The target was a DRBM domain-containing protein from an unclassified Peniophora, possibly just one domain of it.

Target sequence: MTPDFQSSVDYIMILNNYLGRTKQLSGFRWQLTQDGLLQSPKHHAIAQLNGEMIGSGSGESKNIAKKNAAFSALVHLGQL

Starting nanobody, numbered sequentially along the chain: EVQLVESGGGLVQAGGSLRLSCVASGITLANGTLAWYRQPPGNERDWVAAIIGSGTFYADSVKGRFTVSRDNAKNTLYLQMNSLEPEDTATYYCWDDDRRIWGQGTLVTVSS

The two are predicted to dock like this:
């Protein structure tokens, strides 16, 4: 099944709930960076679990980047 | 209109190399956030590598063996895979994070 991104879904909440339920939250980290023009910044997020990169995403804001990275991580974790 | 098309998969012996290509049409890959995933038979689609900003990033299982790159003139994302192992057997998909689209996948089979 090909995972499909749906803009109405709160992927950050779903990821946090999964990590909490499976007791993996303490090993989870966001790596956030930013580039692009000052008036048009692009934010980047990498999801890391126990020191391993498991997902990535970008967007016009930190929250959009994290949402896209959360989708990516949930695909990797087989939770979508 | 907009699509990503992977190619370059096939059957290879352990220790061998392959270069996968992902050609975009209808969009530019320049300055995009791009990733490769792989889906082993009967398993989930694992994140493998990404181009994010000016950097490249890799899952631990492929670090040092795989290299992701982009050729803007050819509008193509590449995955150079060296020192292939049977555990690398999977369908490989490219992902464009900006457009939120998948390619169709290309099968890589690594025999021992």
């Amino acid at each position: 099944m090909t995972p499909d991104f749906q803009s109405s879904v709160d992927y950050i909440m779903i990821l946090n709930n999964y990590l909490g339920r499976t007791k993996q939250l303490s090993g989870f980290r966001w790596q956030l960076t930013q580039d692009g023009l000052l008036q048009s910044p692009k934010h980047h997020a990498i999801a890391q679990l126990n020191g391993e990169m498991i997902g990535s995403g970008s967007g016009e804001s930190k929250n959009i980047a994290k949402k896209n990275a959360a989708f990516s991580a949930l695909v990797h974790l087989g939770q979508l | 209109e907009v699509q990503l098309v992977e190619s370059g998969g096939g059957l290879v012996q352990a220790g061998g190399s392959l270069r996968l290509s992902c050609v975009a049409s209808g969009i530019t890959l320049a300055n995009g956030t791009l990733a490769w995933y792989r889906q082993p038979p009967g398993n989930e689609r694992d994140w493998v590598a990404a181009i994010i900003g000016s950097g490249t990033f890799y899952a631990d299982s492929v670090k040092g063996r795989f290299t992701v790159s982009r050729d803007n003139a050819k509008n193509t994302l590449y995955l150079q895979m060296n020192s292939l192992e049977p555990e690398d057997t999977a369908t490989y998909y490219c992902w464009d994070d900006d457009r939120r689209i998948w390619g169709q996948g290309t099968l890589v089979t690594v025999s021992s």

All structures and binding effects described here were predicted by computation rather than measured.

## Variant 1

The nanobody mutations were Thr33→Pro in CDR1, plus Gly53→Ala and Phe57→Asn in CDR2. Thr33 had hydrogen-bonded to target Ser58, Gly53 had grazed target Asp35 and His44, and Phe57 had rested on target Ile46 and Met53.

Predicted binding went sharply downward, with no reliable pose. Losing both a hydroxyl and a hydrophobic ring was a plausible cause. The starting sequence remained the working design.

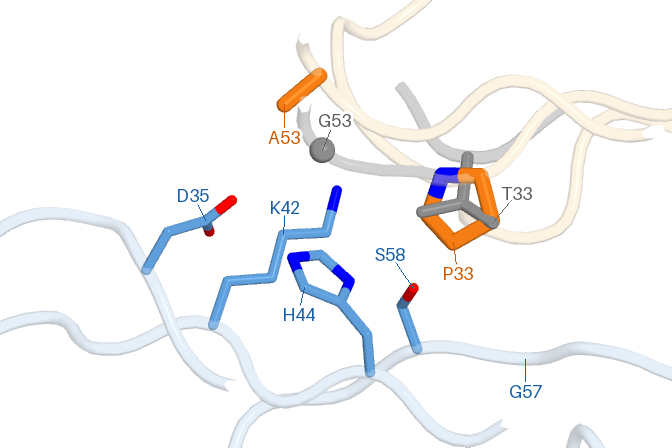
Thr33→Pro and Gly53→Ala overlaid on the earlier pose near target Asp35, His44 and Ser58, with old side chains gray, new ones orange and target residues blue. These views use one predicted model apiece and draw its polar contacts as dashes; a bond that most other predictions lack is treated as absent in the text.

## Variant 2

This variant paired Asn31→Arg in CDR1 with Trp95→Val in CDR3. Asn31 had made a backbone hydrogen bond to target Lys42, and Trp95 had lain against Phe71 on a target helix.

Modelled engagement of the target waned. The pose shifted, and neither new residue held a consistent contact. Valine may have been too short to reach Phe71, or arginine unwelcome beside the positive Lys42.

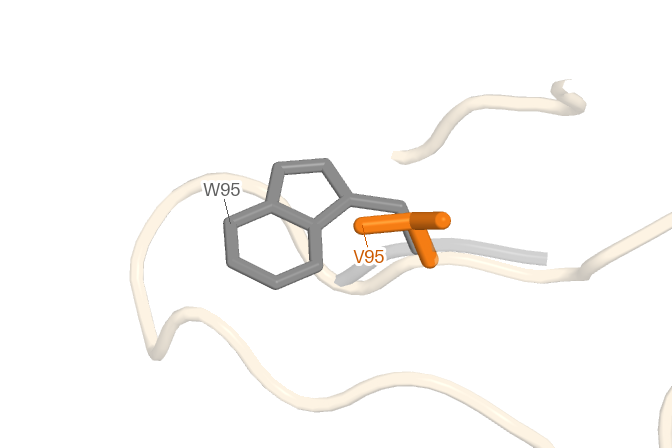
Trp95→Val, with the old binder overlaid on the new pose and no target residue close enough to draw.

## Variant 3

Next came Thr33→Tyr, Gly53→Ser and, in CDR3, Arg100→Tyr. Thr33 had bonded to target Ser58, and Gly53 had skimmed target Asp35 and His44. Arg100 had leaned on target Phe5 while hydrogen-bonding to target Asn68.

With these in place, predicted binding was far weaker than for the working design, and no dependable pose emerged. A rigid tyrosine may have fitted poorly where a small threonine or flexible arginine had sat.

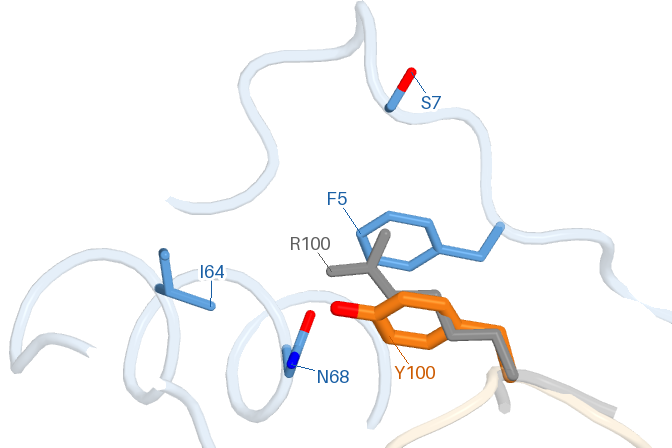
Arg100→Tyr overlaid on the earlier pose beside target Phe5 and Asn68.

## Variant 4

The mutations were Gly32→Ile, Asp97→Ser and Arg100→Ser. Gly32, in CDR1, had only brushed target Lys42. Asp97, in CDR3, had touched target Gly57 and Asn68 and hydrogen-bonded to the backbone of target Ser58, while Arg100 had met target Phe5 and Asn68.

The predicted direction for binding was steeply downward, and the complex could not be placed with confidence. Shortening both CDR3 side chains probably loosened the hold around Asn68, though the bulkier residue 32 could also have contributed.

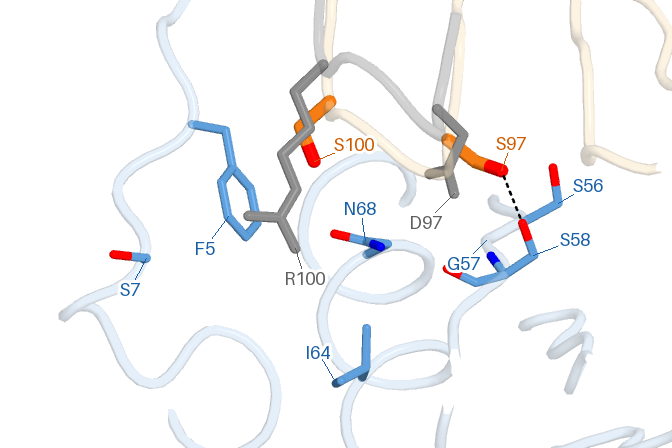
Asp97→Ser and Arg100→Ser near target Phe5, Ser58 and Asn68.

## Variant 5

Two CDR2 residues changed, Gly53→Asp and Tyr58→Asn. Both had been marginal, with Gly53 near target Asp35 and His44, and Tyr58 grazing target Met53.

Computed engagement persisted essentially unchanged, and the working design stayed as it was. In an altered pose, Asp53 formed a salt bridge with target Lys42 and touched His44, but also sat near the like-charged Asp35. Asn58 made a backbone hydrogen bond to target Gln31. The new attractions and the repulsion may have cancelled out.

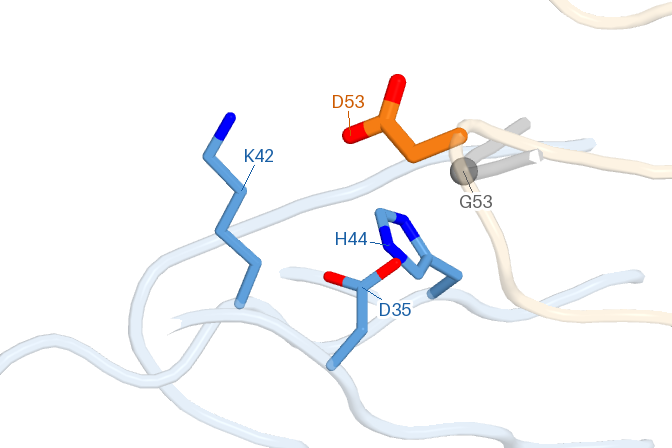
Gly53→Asp among target Asp35, Lys42 and His44.

## Variant 6

This variant combined Asn31→His, Thr33→Ile and Phe57→His. The original residues had supplied, respectively, a backbone hydrogen bond to target Lys42, a hydrogen bond to target Ser58, and packing against target Ile46 and Met53.

Binding was predicted to be much weaker than for the working design, with no trustworthy pose. Isoleucine kept threonine's branching but lacked its hydroxyl, and histidine offered a more polar ring to a greasy patch. Either might have been costly.

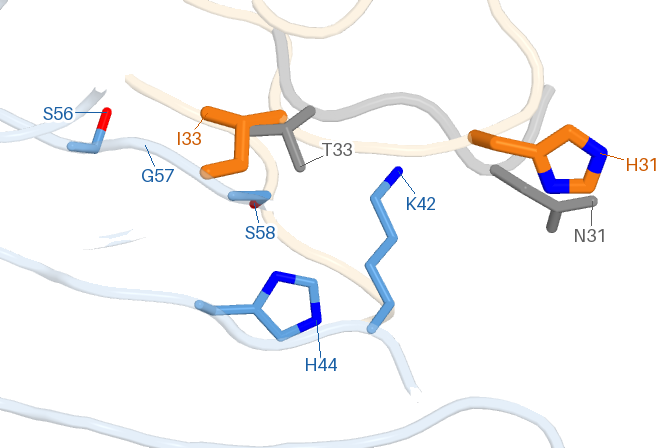
Thr33→Ile and Asn31→His overlaid on the earlier pose near target Lys42, His44 and Ser58.

## Variant 7

Here the mutations were Gly32→Ala and Tyr58→Arg. Gly32 had made only glancing contact with target Lys42, as had Tyr58 with target Met53.

Predicted binding moved upward, and this became the working design, carrying both mutations forward. Ala32 and Arg58 still only grazed the same partners, so the contacts did not explain the gain. Alanine might have stiffened CDR1, but neither mutation was tested alone.

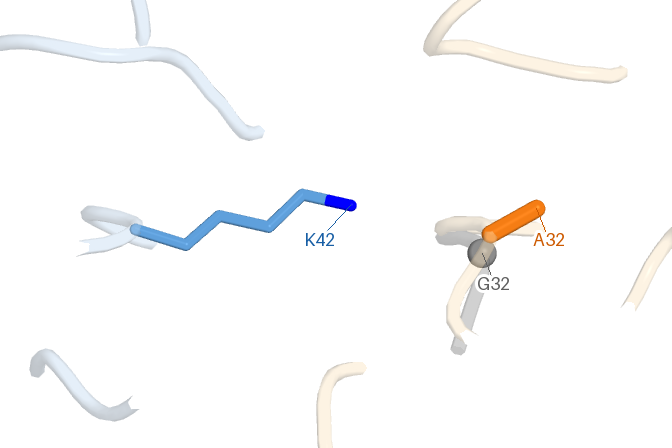
Gly32→Ala beside target Lys42.

## Variant 8

CDR3 received Asp97→Phe and Arg100→Met. Asp97 had bonded to the target's Ser58 backbone and touched its Gly57 and Asn68, while Arg100 had bridged target Phe5 and Asn68.

Engagement waned in the prediction. The nanobody adopted a different pose, with Phe97 against target Met53, Ile54 and Gly55, and Met100 just reaching target His76. The hydrophobic side chains could not reproduce the original hydrogen bonds, and the new packing apparently failed to compensate.

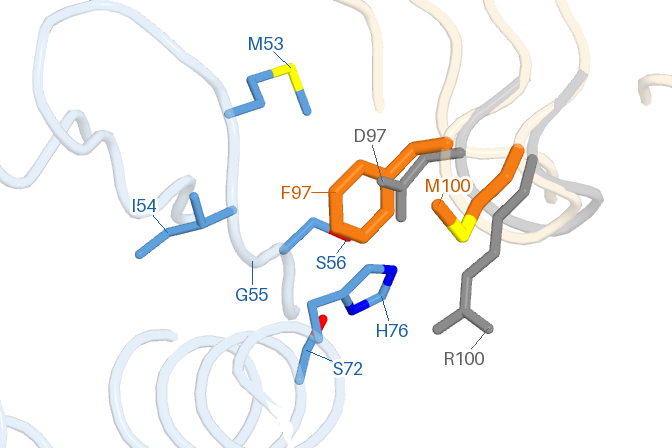
Asp97→Phe and Arg100→Met, with the old binder overlaid on the new pose, near target Met53, Ile54, Gly55 and His76.

## Variant 9

The same positions were mutated as Asp97→Ile and Arg100→Gly, replacing the hydrogen-bond partners of the target's Ser58 backbone and Asn68.

With this pair, modelled binding was far weaker than for the working design. The pose moved, leaving Ile97 on target Met53 and Gly100 without a lasting contact. As in variant 8, this suggested that the polar pair helped hold CDR3 in position.

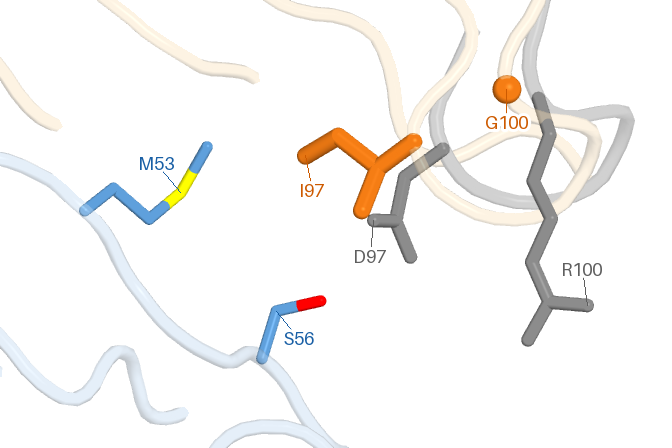
Asp97→Ile and Arg100→Gly, with the old binder overlaid on the new pose, near target Met53 and Ser56.

## Variant 10

This variant joined Ile52→Thr in CDR2 with Asp97→Ser. Ile52 had sat on His44 and Ile46 in a target strand, and Asp97 had contacted target Gly57, Ser58 and Asn68.

Predicted binding headed strongly downward. Thr52 kept only His44, and Ser97 only Gly57. Elsewhere, nanobody Thr33 gained a hydrogen bond to target His44 and contact with Gly57, and framework Tyr37 bonded to the target's Ser72 backbone. These additions seemingly could not make up for what the two smaller side chains had lost.

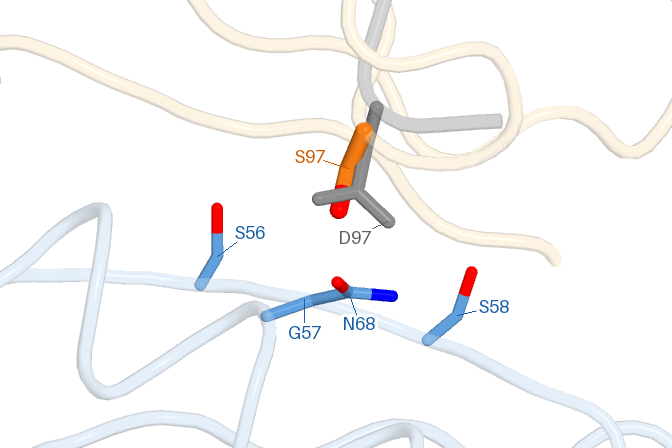
Asp97→Ser near target Gly57, Ser58 and Asn68.

## Variant 11

Three consecutive CDR2 residues changed: Ile52→Phe, Gly53→Arg and Ser54→Tyr. Ile52 had contacted target His44 and Ile46. Gly53 and Ser54 had scarcely reached target Asp35, with Gly53 also brushing His44.

Predicted engagement intensified, and all three mutations entered the working design. Phe52 covered target His44, Ile46 and Ser56. Arg53 lay against target Asp35 and Lys42, forming a salt bridge with Asp35 and a hydrogen bond to the target's Ser40 backbone. Tyr54 packed against the target's Thr33 and His44 and hydrogen-bonded to that threonine. The larger side chains probably filled underused space over the target's strands, though the credit belonged to the group.

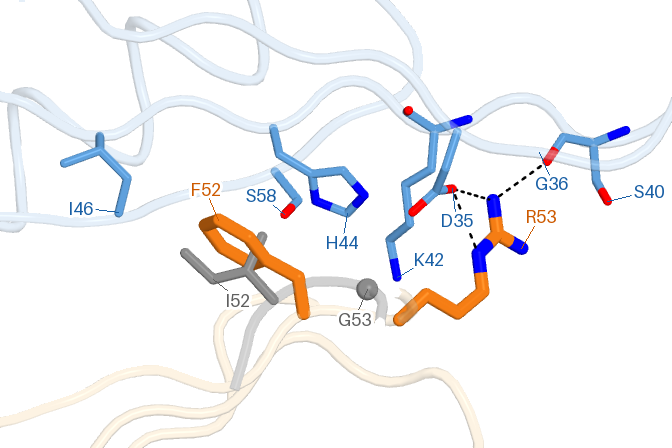
Ile52→Phe and Gly53→Arg with target Asp35, Ser40, Lys42, His44 and Ile46.

## Variant 12

The mutations were Phe52→Trp, Tyr54→Arg and Phe57→Arg. These CDR2 rings had covered target His44, Ile46 and Ser56 from position 52, target Thr33 and His44 from position 54, and target Ile46 and Met53 from position 57.

Computed binding was far weaker than for the working design, and no convincing pose was found. Tryptophan may have been too large, and the arginines brought charge to surfaces that had accommodated neutral rings.

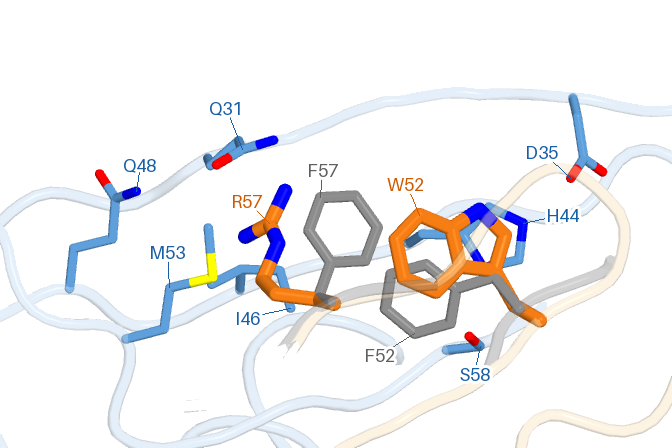
Phe52→Trp and Phe57→Arg overlaid on the earlier pose near target His44, Ile46 and Met53.

## Variant 13

Phe52→Ile and Tyr54→Ser restored two starting residues. Both rings had rested on target His44, with Phe52 also reaching target Ile46 and Ser56, and Tyr54 bonding to target Thr33.

The prediction for binding pointed sharply downward, with no reliable pose. This sequence differed from variant 7 only by Arg53, so the arginine was not enough on its own. It appeared to need one or both aromatic neighbors.

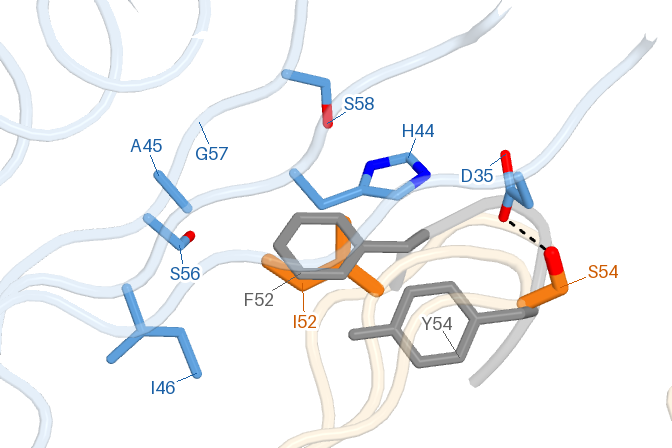
Phe52→Ile and Tyr54→Ser near target Asp35, His44, Ile46 and Ser56.

## Variant 14

This variant carried Phe52→Val and Arg53→Lys. Phe52 had spanned target His44, Ile46 and Ser56, while Arg53 had paired with target Asp35 and the Ser40 backbone.

Modelled engagement waned greatly, and the pose became uncertain. Valine offered much less surface, and lysine kept the charge without arginine's broad hydrogen-bonding group. Either could have explained the drop.

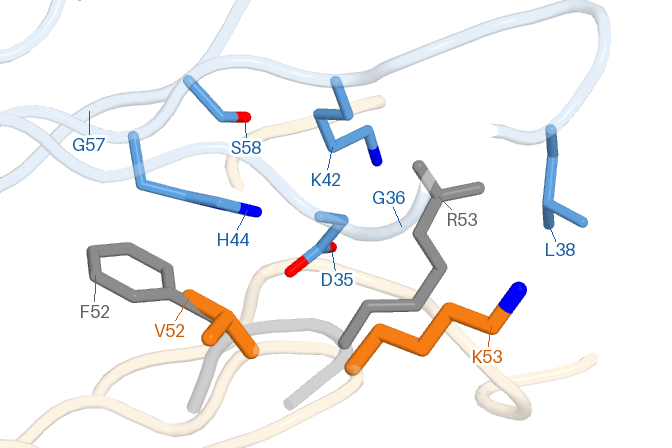
Arg53→Lys and Phe52→Val near target Asp35, Lys42 and His44.

## Variant 15

Phe52→Tyr was paired with Asp98→Gly in CDR3. Phe52 had sat against target His44, Ile46 and Ser56, and Asp98 had formed a salt bridge with target Lys42.

With both in place, expected binding was much weaker than for the working design, and no pose could be trusted. Glycine removed a charge pair and may have loosened the loop, while tyrosine's hydroxyl may have crowded the site.

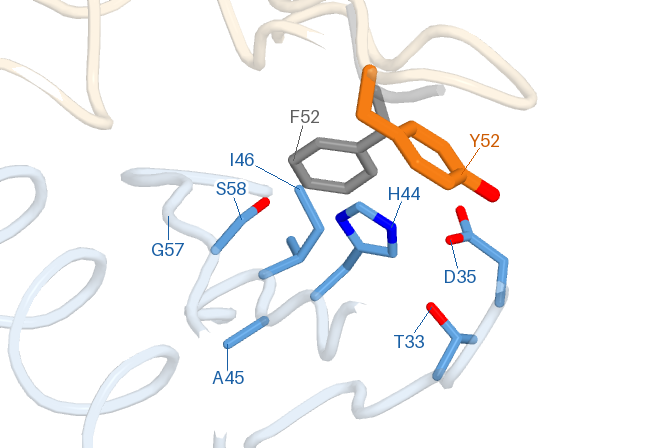
Phe52→Tyr overlaid on the earlier pose near target His44 and Ile46.

## Variant 16

The mutations were Tyr54→His and Arg100→Gln. Tyr54 had bonded to target Thr33 and touched His44, while Arg100 had bonded to target Asn68 and touched Phe5.

Predicted binding went far downward, without a credible pose. Both replacements could still form hydrogen bonds but were shorter, so reach may have mattered at one or both sites.

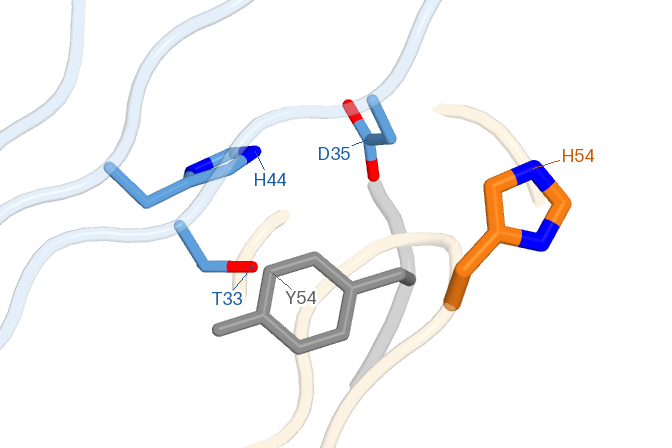
Tyr54→His beside target Thr33, Asp35 and His44.

## What the predictions favored

The best design was variant 11, which carried Gly32→Ala, Ile52→Phe, Gly53→Arg, Ser54→Tyr and Tyr58→Arg. Its interface was modelled with confidence, and its predicted binding was far better than the starting nanobody's.

Final sequence: EVQLVESGGGLVQAGGSLRLSCVASGITLANATLAWYRQPPGNERDWVAAIFRYGTFRADSVKGRFTVSRDNAKNTLYLQMNSLEPEDTATYYCWDDDRRIWGQGTLVTVSS

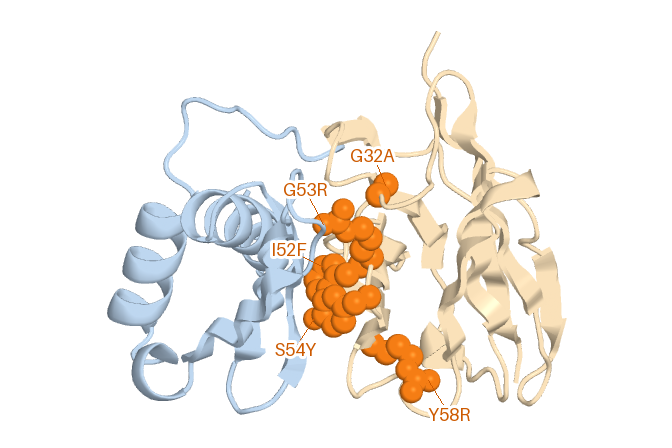
The final complex, with the target pale blue, the binder pale orange and side chains that differ from the start as orange spheres.

Over the target's strands, the predictions favored neutral aromatic rings at nanobody positions 52, 54 and 57, covering target Thr33, His44, Ile46 and Met53. Arg53 suited target Asp35 in that company. Polar nanobody residues supplied the other anchors: Thr33 and Asp97 for target Ser58, Asp98 for target Lys42, and the long Arg100 for target Phe5 and Asn68. Trp95 provided a large ring for target Phe71.

The framework, never mutated, also carried much of the modelled interface. Trp47 spanned target residues 53 to 56 and His76, Tyr37 met target Ser72 and Val75, and Arg45 and Trp102 held target Thr2 and Pro3.

The predictions argued against shrinking the CDR2 rings or making them more polar, stripping the hydroxyl from nanobody Thr33, and swapping the CDR3 charges for small or greasy residues. Because every variant combined mutations, these preferences were firmer for groups of residues than for any single position.